Scientist: The binder covers a patch of loops and neighboring helices on a thioredoxin family protein from Succinivibrionaceae.

The target sequence is: MSLAINSAADFEREVLGATGQVFAFFTAKWCPYCRIQVPRIEELASKLNFTLDMVDVDAAAGVDDRYDVQTIPSLLVFKEGKLCAREMVAYMQPHELEQWVQAQL

The starting minibinder is: QKKLSKEEREKLAKLIEKAFKLMKEIAKHKKDPKAERRIAKMLRSFQFMMKHSEDPVEVMEEYAEQLAELFKELLKKQ

Predicted structure:
């Protein structure tokens, strides 16, 4: 199940403080293409068994700016609290999204 | 129904951008930096999707709907 990140403190604890790999999916309620991609990335997290944290850019204010996330949805991959990969995923087809995610595992 | 010329799409997209910019200025005037930042992000997302989407008419429709919701939120009194 995905974990909701609704503050900078949540992000520090759950993403930066995690041991292992975390996929941070940057989203917002106003974002139409997030609505499309959220069920896809959640399905992939279940299927491929990776940690998925949903970062709401309005609630977790400043986190998107810290990582220069200029468009949403975006997917940032952290390992031991360090950013290792990132991609703008708004226009990806399901197979492209899966392929990119698999390359990070 | 989704048969707009390239020139008509570009013109409509610029009007949508102007609407977002105006609403950003309204949020600034109301001293609402949270709304101001949200609107800026919405505008950047719109511009990105208009550049990269295979269906720019759909992008305009989706973001016009978000403009309408934003306008309702800005009219709300507390």
């Amino acid at each position: 199940m995905s974990l909701a990140i609704n503050s900078a403190a949540d992000f520090e604890r759950e993403v930066l403080g995690a041991t292992g790999q975390v996929f941070a999916f940057f989203t917002a309620k106003w974002c139409p293409y997030c609505r499309i991609q959220v069920p896809r990335i959640e399905e992939l997290a279940s299927k491929l068994n990776f940690t998925l944290d949903m970062v709401d850019v309005d609630a977790a204010a400043g986190v998107d700016d810290r990582y220069d996330v200029q468009t949403i949805p975006s997917l940032l991959v952290f390992k031991e609290g360090k950013l290792c990969a990132r991609e703008m995923v708004a226009y990806m087809q399901p197979h492209e999204l899966e392929q990119w995610v698999q390359a990070q595992l | 129904q989704k048969k707009l010329s390239k020139e008509e799409r570009e013109k409509l997209a610029k009007l949508i951008e102007k609407a977002f910019k105006l609403m950003k200025e309204i949020a600034k005037h109301k001293k609402d930096p949270k709304a101001e930042r949200r609107i800026a992000k919405m505008l950047r997302s719109f511009q990105f999707m208009m550049k990269h989407s295979e269906d720019p008419v759909e992008v305009m429709e989706e973001y016009a709907e978000q403009l309408a919701e934003l306008f309702k939120e800005l009219l709300k009194k507390q």

How do they meet?

Colleague: The binder's second helix lies against target Trp30, Thr71 and Tyr91, and its third covers target Pro32 and Tyr33. Salt bridges reach target Asp64 and Arg35. All structures and outcomes here are predicted by a model, and none is measured.

Scientist: Each candidate faces the best design so far, which we call the reference. What about binder His52 to Glu, in the second helix, where histidine only grazes target Tyr91?

Colleague: That is predicted to be tolerated, with no real change, so the reference stays. Glutamate also just grazes Tyr91, suggesting that this position contributes little.

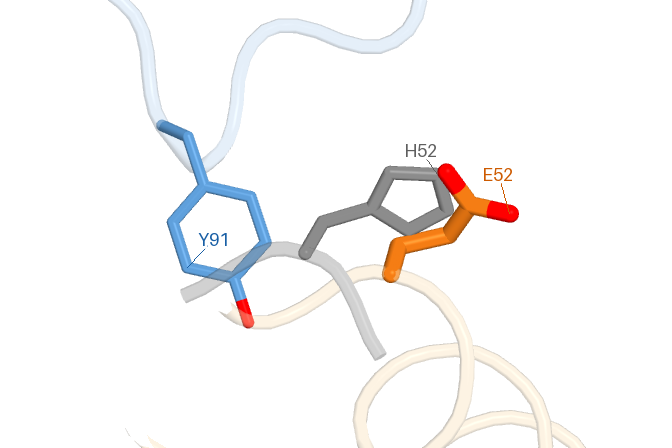
Binder His52 to Glu beside target Tyr91, with the old side chain gray, the new one orange and target residues blue. These views use one predicted model apiece and draw its polar contacts as dashes; only those that persist from model to model count as bonds in the text.

Scientist: In the third helix, binder Tyr63 rests on target Pro32 and Tyr33. How does Tyr63 to Glu fare?

Colleague: It is predicted to be damaging and is dropped. The candidate cannot be placed reliably, so its contacts are unknown. A charged carboxylate probably covers those rings poorly.

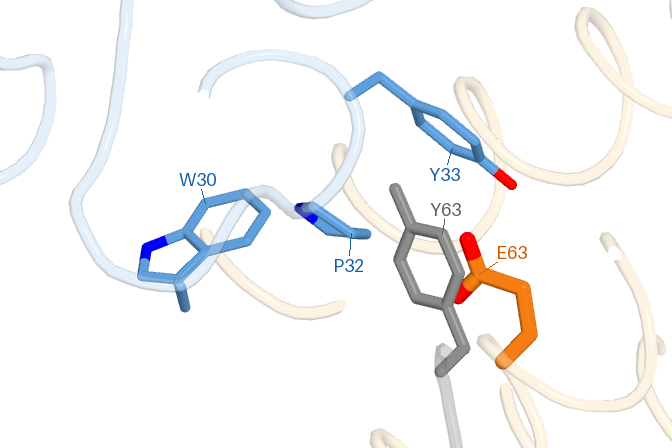
Binder Tyr63 to Glu, with target Trp30, Pro32 and Tyr33.

Scientist: And Tyr63 to His, against the same pair?

Colleague: This mutation is also predicted to be damaging. No trustworthy arrangement emerges, but histidine's smaller, more polar ring may be a poor substitute for tyrosine's broad face.

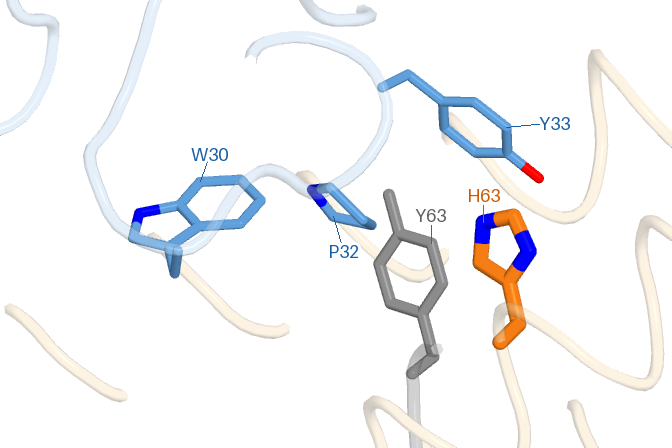
Binder Tyr63 to His, with target Trp30, Pro32 and Tyr33.

Scientist: Binder Arg38, in the second helix, lies against target Trp30. What of Arg38 to His?

Colleague: The prediction is that it is damaging, so arginine stays. The new geometry is uncertain. Arginine can lay its long chain and positive charge over an indole ring, which histidine may fail to reproduce.

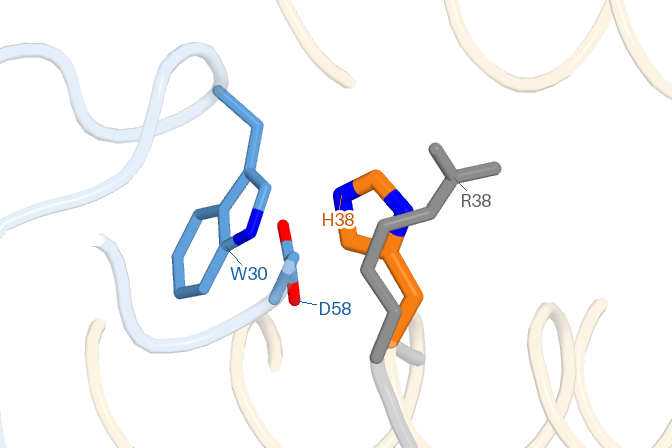
Binder Arg38 to His, with target Trp30 and Asp58.

Scientist: On that helix, binder Phe48 touches target Thr71, Met88 and Tyr91. What does Phe48 to Met do?

Colleague: It is predicted to be tolerated, about level with the reference, and is not kept. Methionine retains Thr71 and Met88, while binder Ser45 gains a hydrogen bond to the backbone of target Ile72. An aromatic ring seems dispensable here.

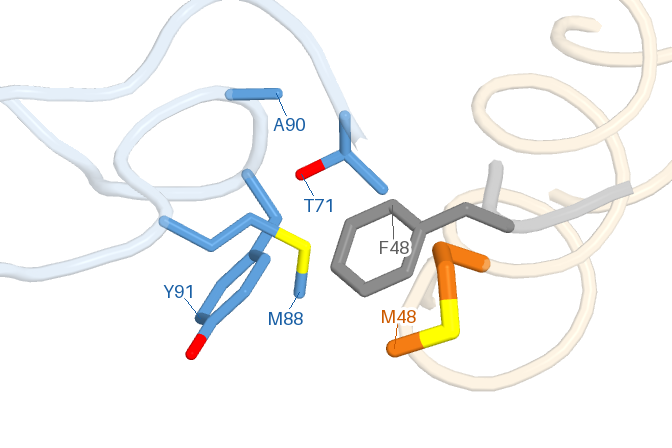
Binder Phe48 to Met, with target Thr71, Met88, Ala90 and Tyr91.

Scientist: Binder Lys41, also in the second helix, leans on target Trp30 and forms a salt bridge with Asp64. What about Lys41 to Ser?

Colleague: Serine is predicted to be damaging, and lysine remains. There is no dependable structure to read, though serine may be too small and polar to replace either interaction.

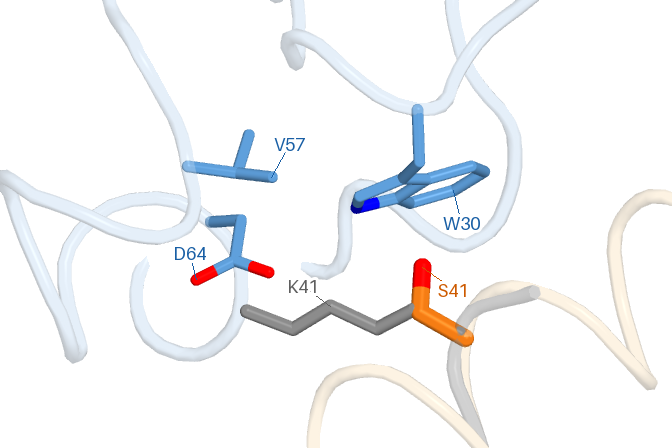
Binder Lys41 to Ser, laid onto the earlier design's pose, with target Trp30, Val57 and Asp64.

Scientist: Back over target Pro32 and Tyr33, how does binder Tyr63 to Lys do?

Colleague: It is predicted to be damaging, again without a reliable placement. With acidic, basic and smaller aromatic replacements all faring worse, the likely need is tyrosine's large, uncharged surface.

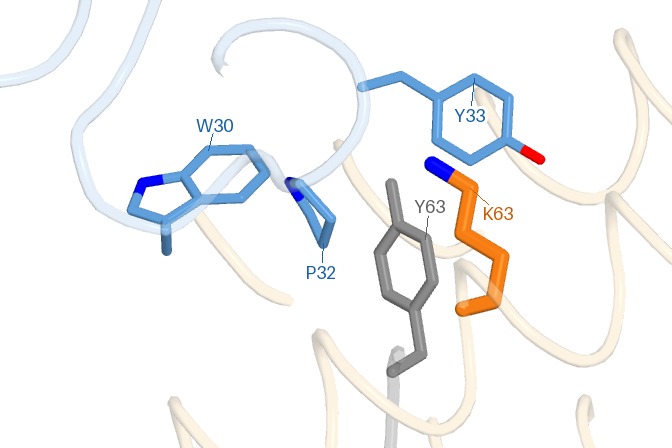
Binder Tyr63 to Lys, with target Trp30, Pro32 and Tyr33.

Scientist: Binder Glu58, in the third helix, only brushes target Tyr33. And Glu58 to Ser?

Colleague: This one is predicted to be neutral, leaving the reference in place. Serine brushes Tyr33 too, so length and charge probably matter little at this edge.

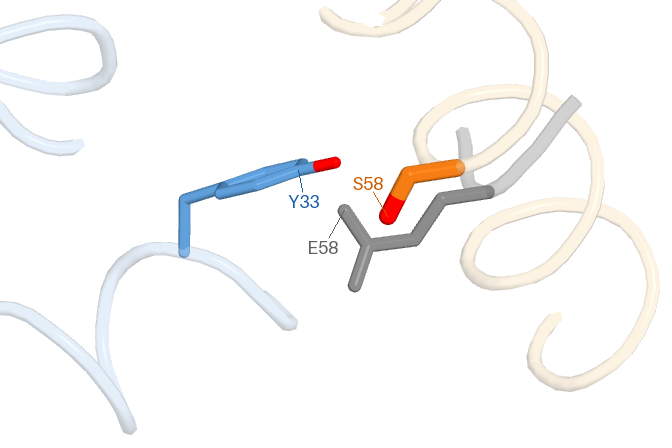
Binder Glu58 to Ser, with target Tyr33.

Scientist: What about binder Phe48 to Trp, where phenylalanine meets target Thr71, Met88 and Tyr91?

Colleague: Tryptophan is predicted to be tolerated, without a gain, and is not adopted. It touches the same residues, while binder Tyr63 loses target Tyr33 and binder Gln66 loses target Pro32. Extra bulk appears to buy nothing.

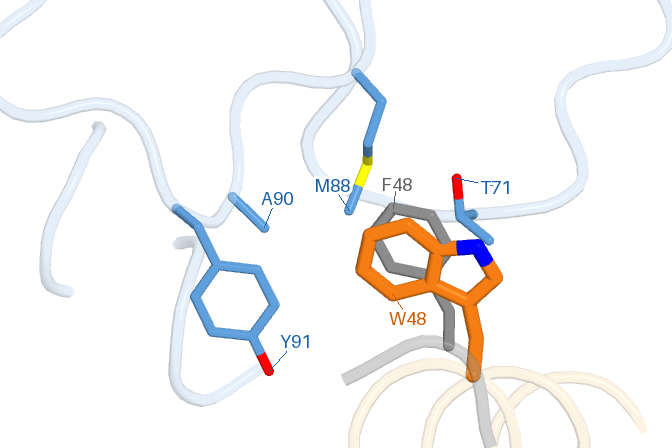
Binder Phe48 to Trp, with target Thr71, Met88, Ala90 and Tyr91.

Scientist: Binder Ser45, in the second helix, sits in light contact with target Trp30, Thr71 and Ile72. What happens with Ser45 to Asn?

Colleague: It is predicted to be strongly advantageous, and this candidate becomes the reference. Asparagine settles against Trp30 and Thr71 and hydrogen bonds to the Ile72 backbone. The backbone of binder Met49 also gains a hydrogen bond to target Tyr91. The longer amide probably fills a gap while satisfying an exposed polar group on the target's loop.

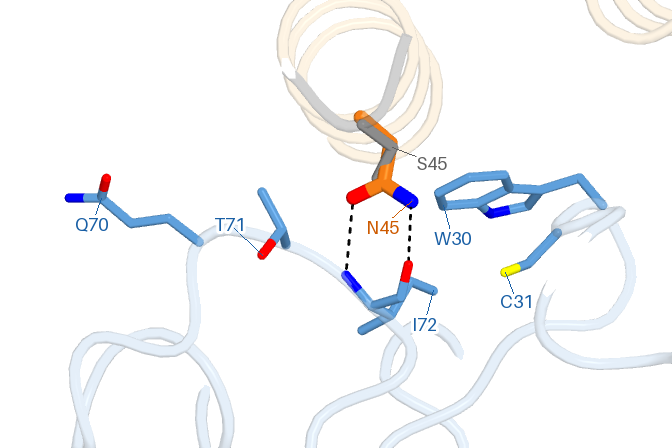
Binder Ser45 to Asn, with target Trp30, Cys31, Gln70, Thr71 and Ile72.

Scientist: Binder Lys41 now hydrogen bonds to the backbone of target Val57, besides contacting Trp30 and Asp64. How about Lys41 to Met?

Colleague: On this reference it is predicted to be damaging and is discarded. Methionine lies against target Trp30 and Ile72 but gives up lysine's polar bonds. Although binder Arg37 picks up Asp64, binder Asn45, Met49 and Val59 each lose an interaction, so the cost may lie in that wider disturbance.

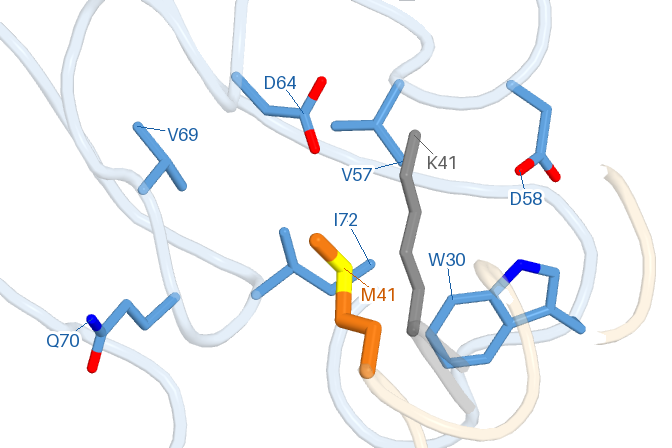
Binder Lys41 to Met, with target residues including Trp30, Val57, Asp64 and Ile72.

Scientist: In the third helix, binder Gln66 currently touches target Trp30. What does Gln66 to Val give?

Colleague: Valine is predicted to be advantageous and joins Asn45 in the reference. It rests on target Pro32 instead, and the bond from binder Met49 to target Tyr91 disappears. A compact nonpolar side chain plausibly suits proline's hydrocarbon ring.

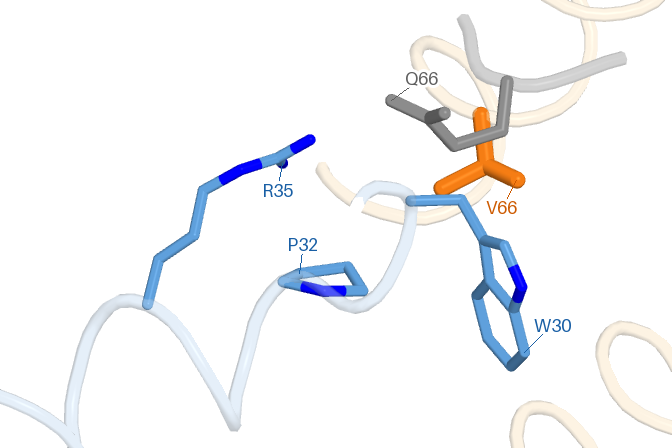
Binder Gln66 to Val, with target Trp30, Pro32 and Arg35.

Scientist: Binder Lys41 still contacts target Trp30, Val57 and Asp64. What does Lys41 to Met do in this setting?

Colleague: Here it is predicted to be tolerated, with no advantage, so lysine stays. Methionine meets target Trp30, Val57 and Ile72, and binder Arg37 again pairs with Asp64. No contacts are lost elsewhere this time, which may explain why the same mutation fares differently.

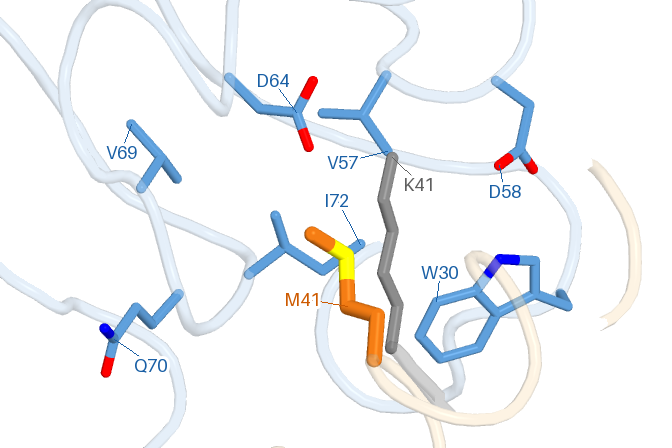
Binder Lys41 to Met, with target residues including Trp30, Val57, Asp64 and Ile72.

Scientist: And binder Phe48 to Asn, replacing the ring against target Thr71, Met88 and Tyr91?

Colleague: That mutation is predicted to be advantageous and is carried forward. Asparagine lies against Thr71 and hydrogen bonds to it and to the backbone of target Gln70. Among other shifts, binder Met49 regains its bond to target Tyr91, which binder Ser53 now touches. Since methionine and tryptophan bring no gain, this loop seems to prefer a polar partner to nonpolar bulk.

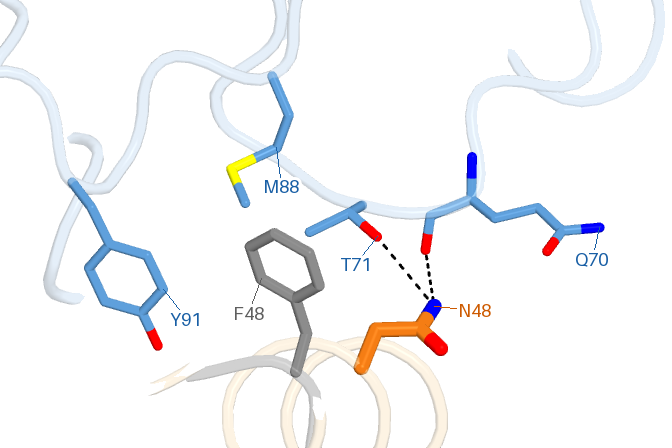
Binder Phe48 to Asn, with target Gln70, Thr71, Met88 and Tyr91.

Scientist: Binder Met42, in the second helix, presses on target Trp30. What about Met42 to Gln?

Colleague: Glutamine is predicted to be damaging, so methionine remains. Trp30 is still covered, and binder Glu58 even gains a hydrogen bond to target Tyr33, so the contacts do not explain the result. Burying an amide against the indole may be costly.

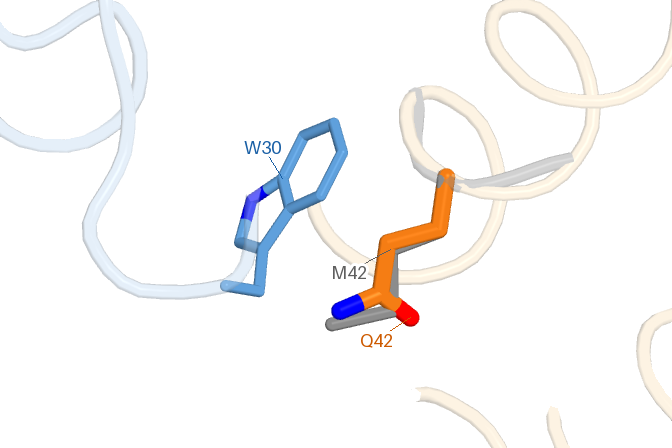
Binder Met42 to Gln, with target Trp30.

Scientist: Binder Lys41 now bonds to target Asp64 and the Val57 backbone. How does Lys41 to Leu compare?

Colleague: It is predicted to be tolerated, roughly matching the reference without replacing it. Leucine makes only glancing contacts, while binder Arg37 takes over both bonds and touches target Ala61. That neighbor probably compensates.

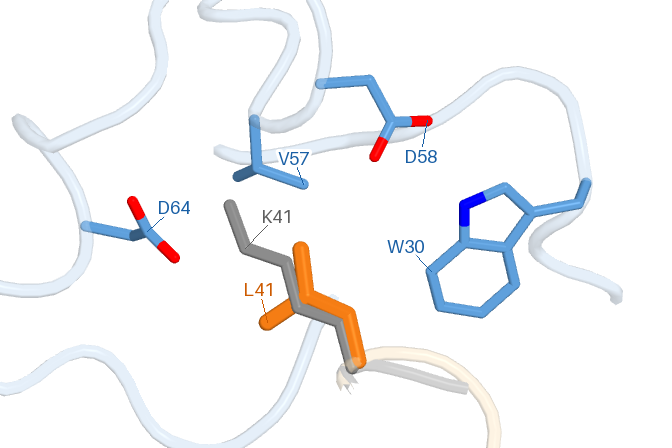
Binder Lys41 to Leu, with target Trp30, Val57, Asp58 and Asp64.

Scientist: Which design is best overall?

Colleague: The one combining Ser45 to Asn, Gln66 to Val and Phe48 to Asn. It is predicted to be far better than the start, with a confidently modelled interface.

Its sequence is: QKKLSKEEREKLAKLIEKAFKLMKEIAKHKKDPKAERRIAKMLRNFQNMMKHSEDPVEVMEEYAEVLAELFKELLKKQ

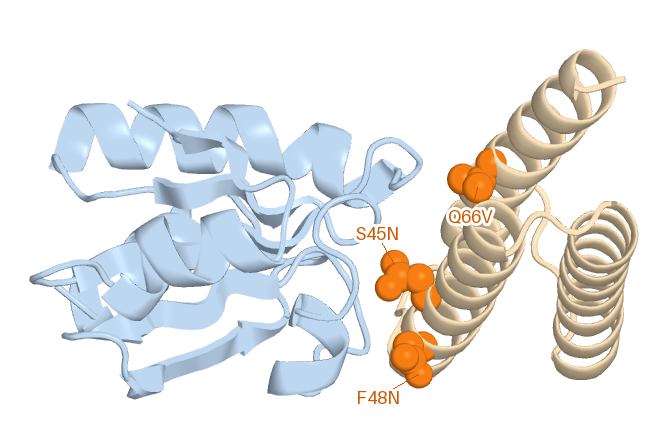
The whole final complex, with the target pale blue, the binder pale orange and side chains that differ from the start as orange spheres.

Scientist: So what does this target want from a binder?

Colleague: The predictions favor short amides at binder positions 45 and 48, hydrogen bonding to the target loop from Gln70 to Ile72. They also favor covering the target's rings, with binder Arg38 and Met42 on target Trp30, and binder Tyr63 and a compact nonpolar residue at 66 on target Pro32.

Target Asp64 appears to want a positive partner, either binder Lys41 or, in some settings, Arg37. Binder positions 52 and 58 look permissive, though each is judged on one mutation. In the binder, the predictions argue against histidine at 38, serine at 41, glutamine at 42, and histidine or a charged side chain at 63.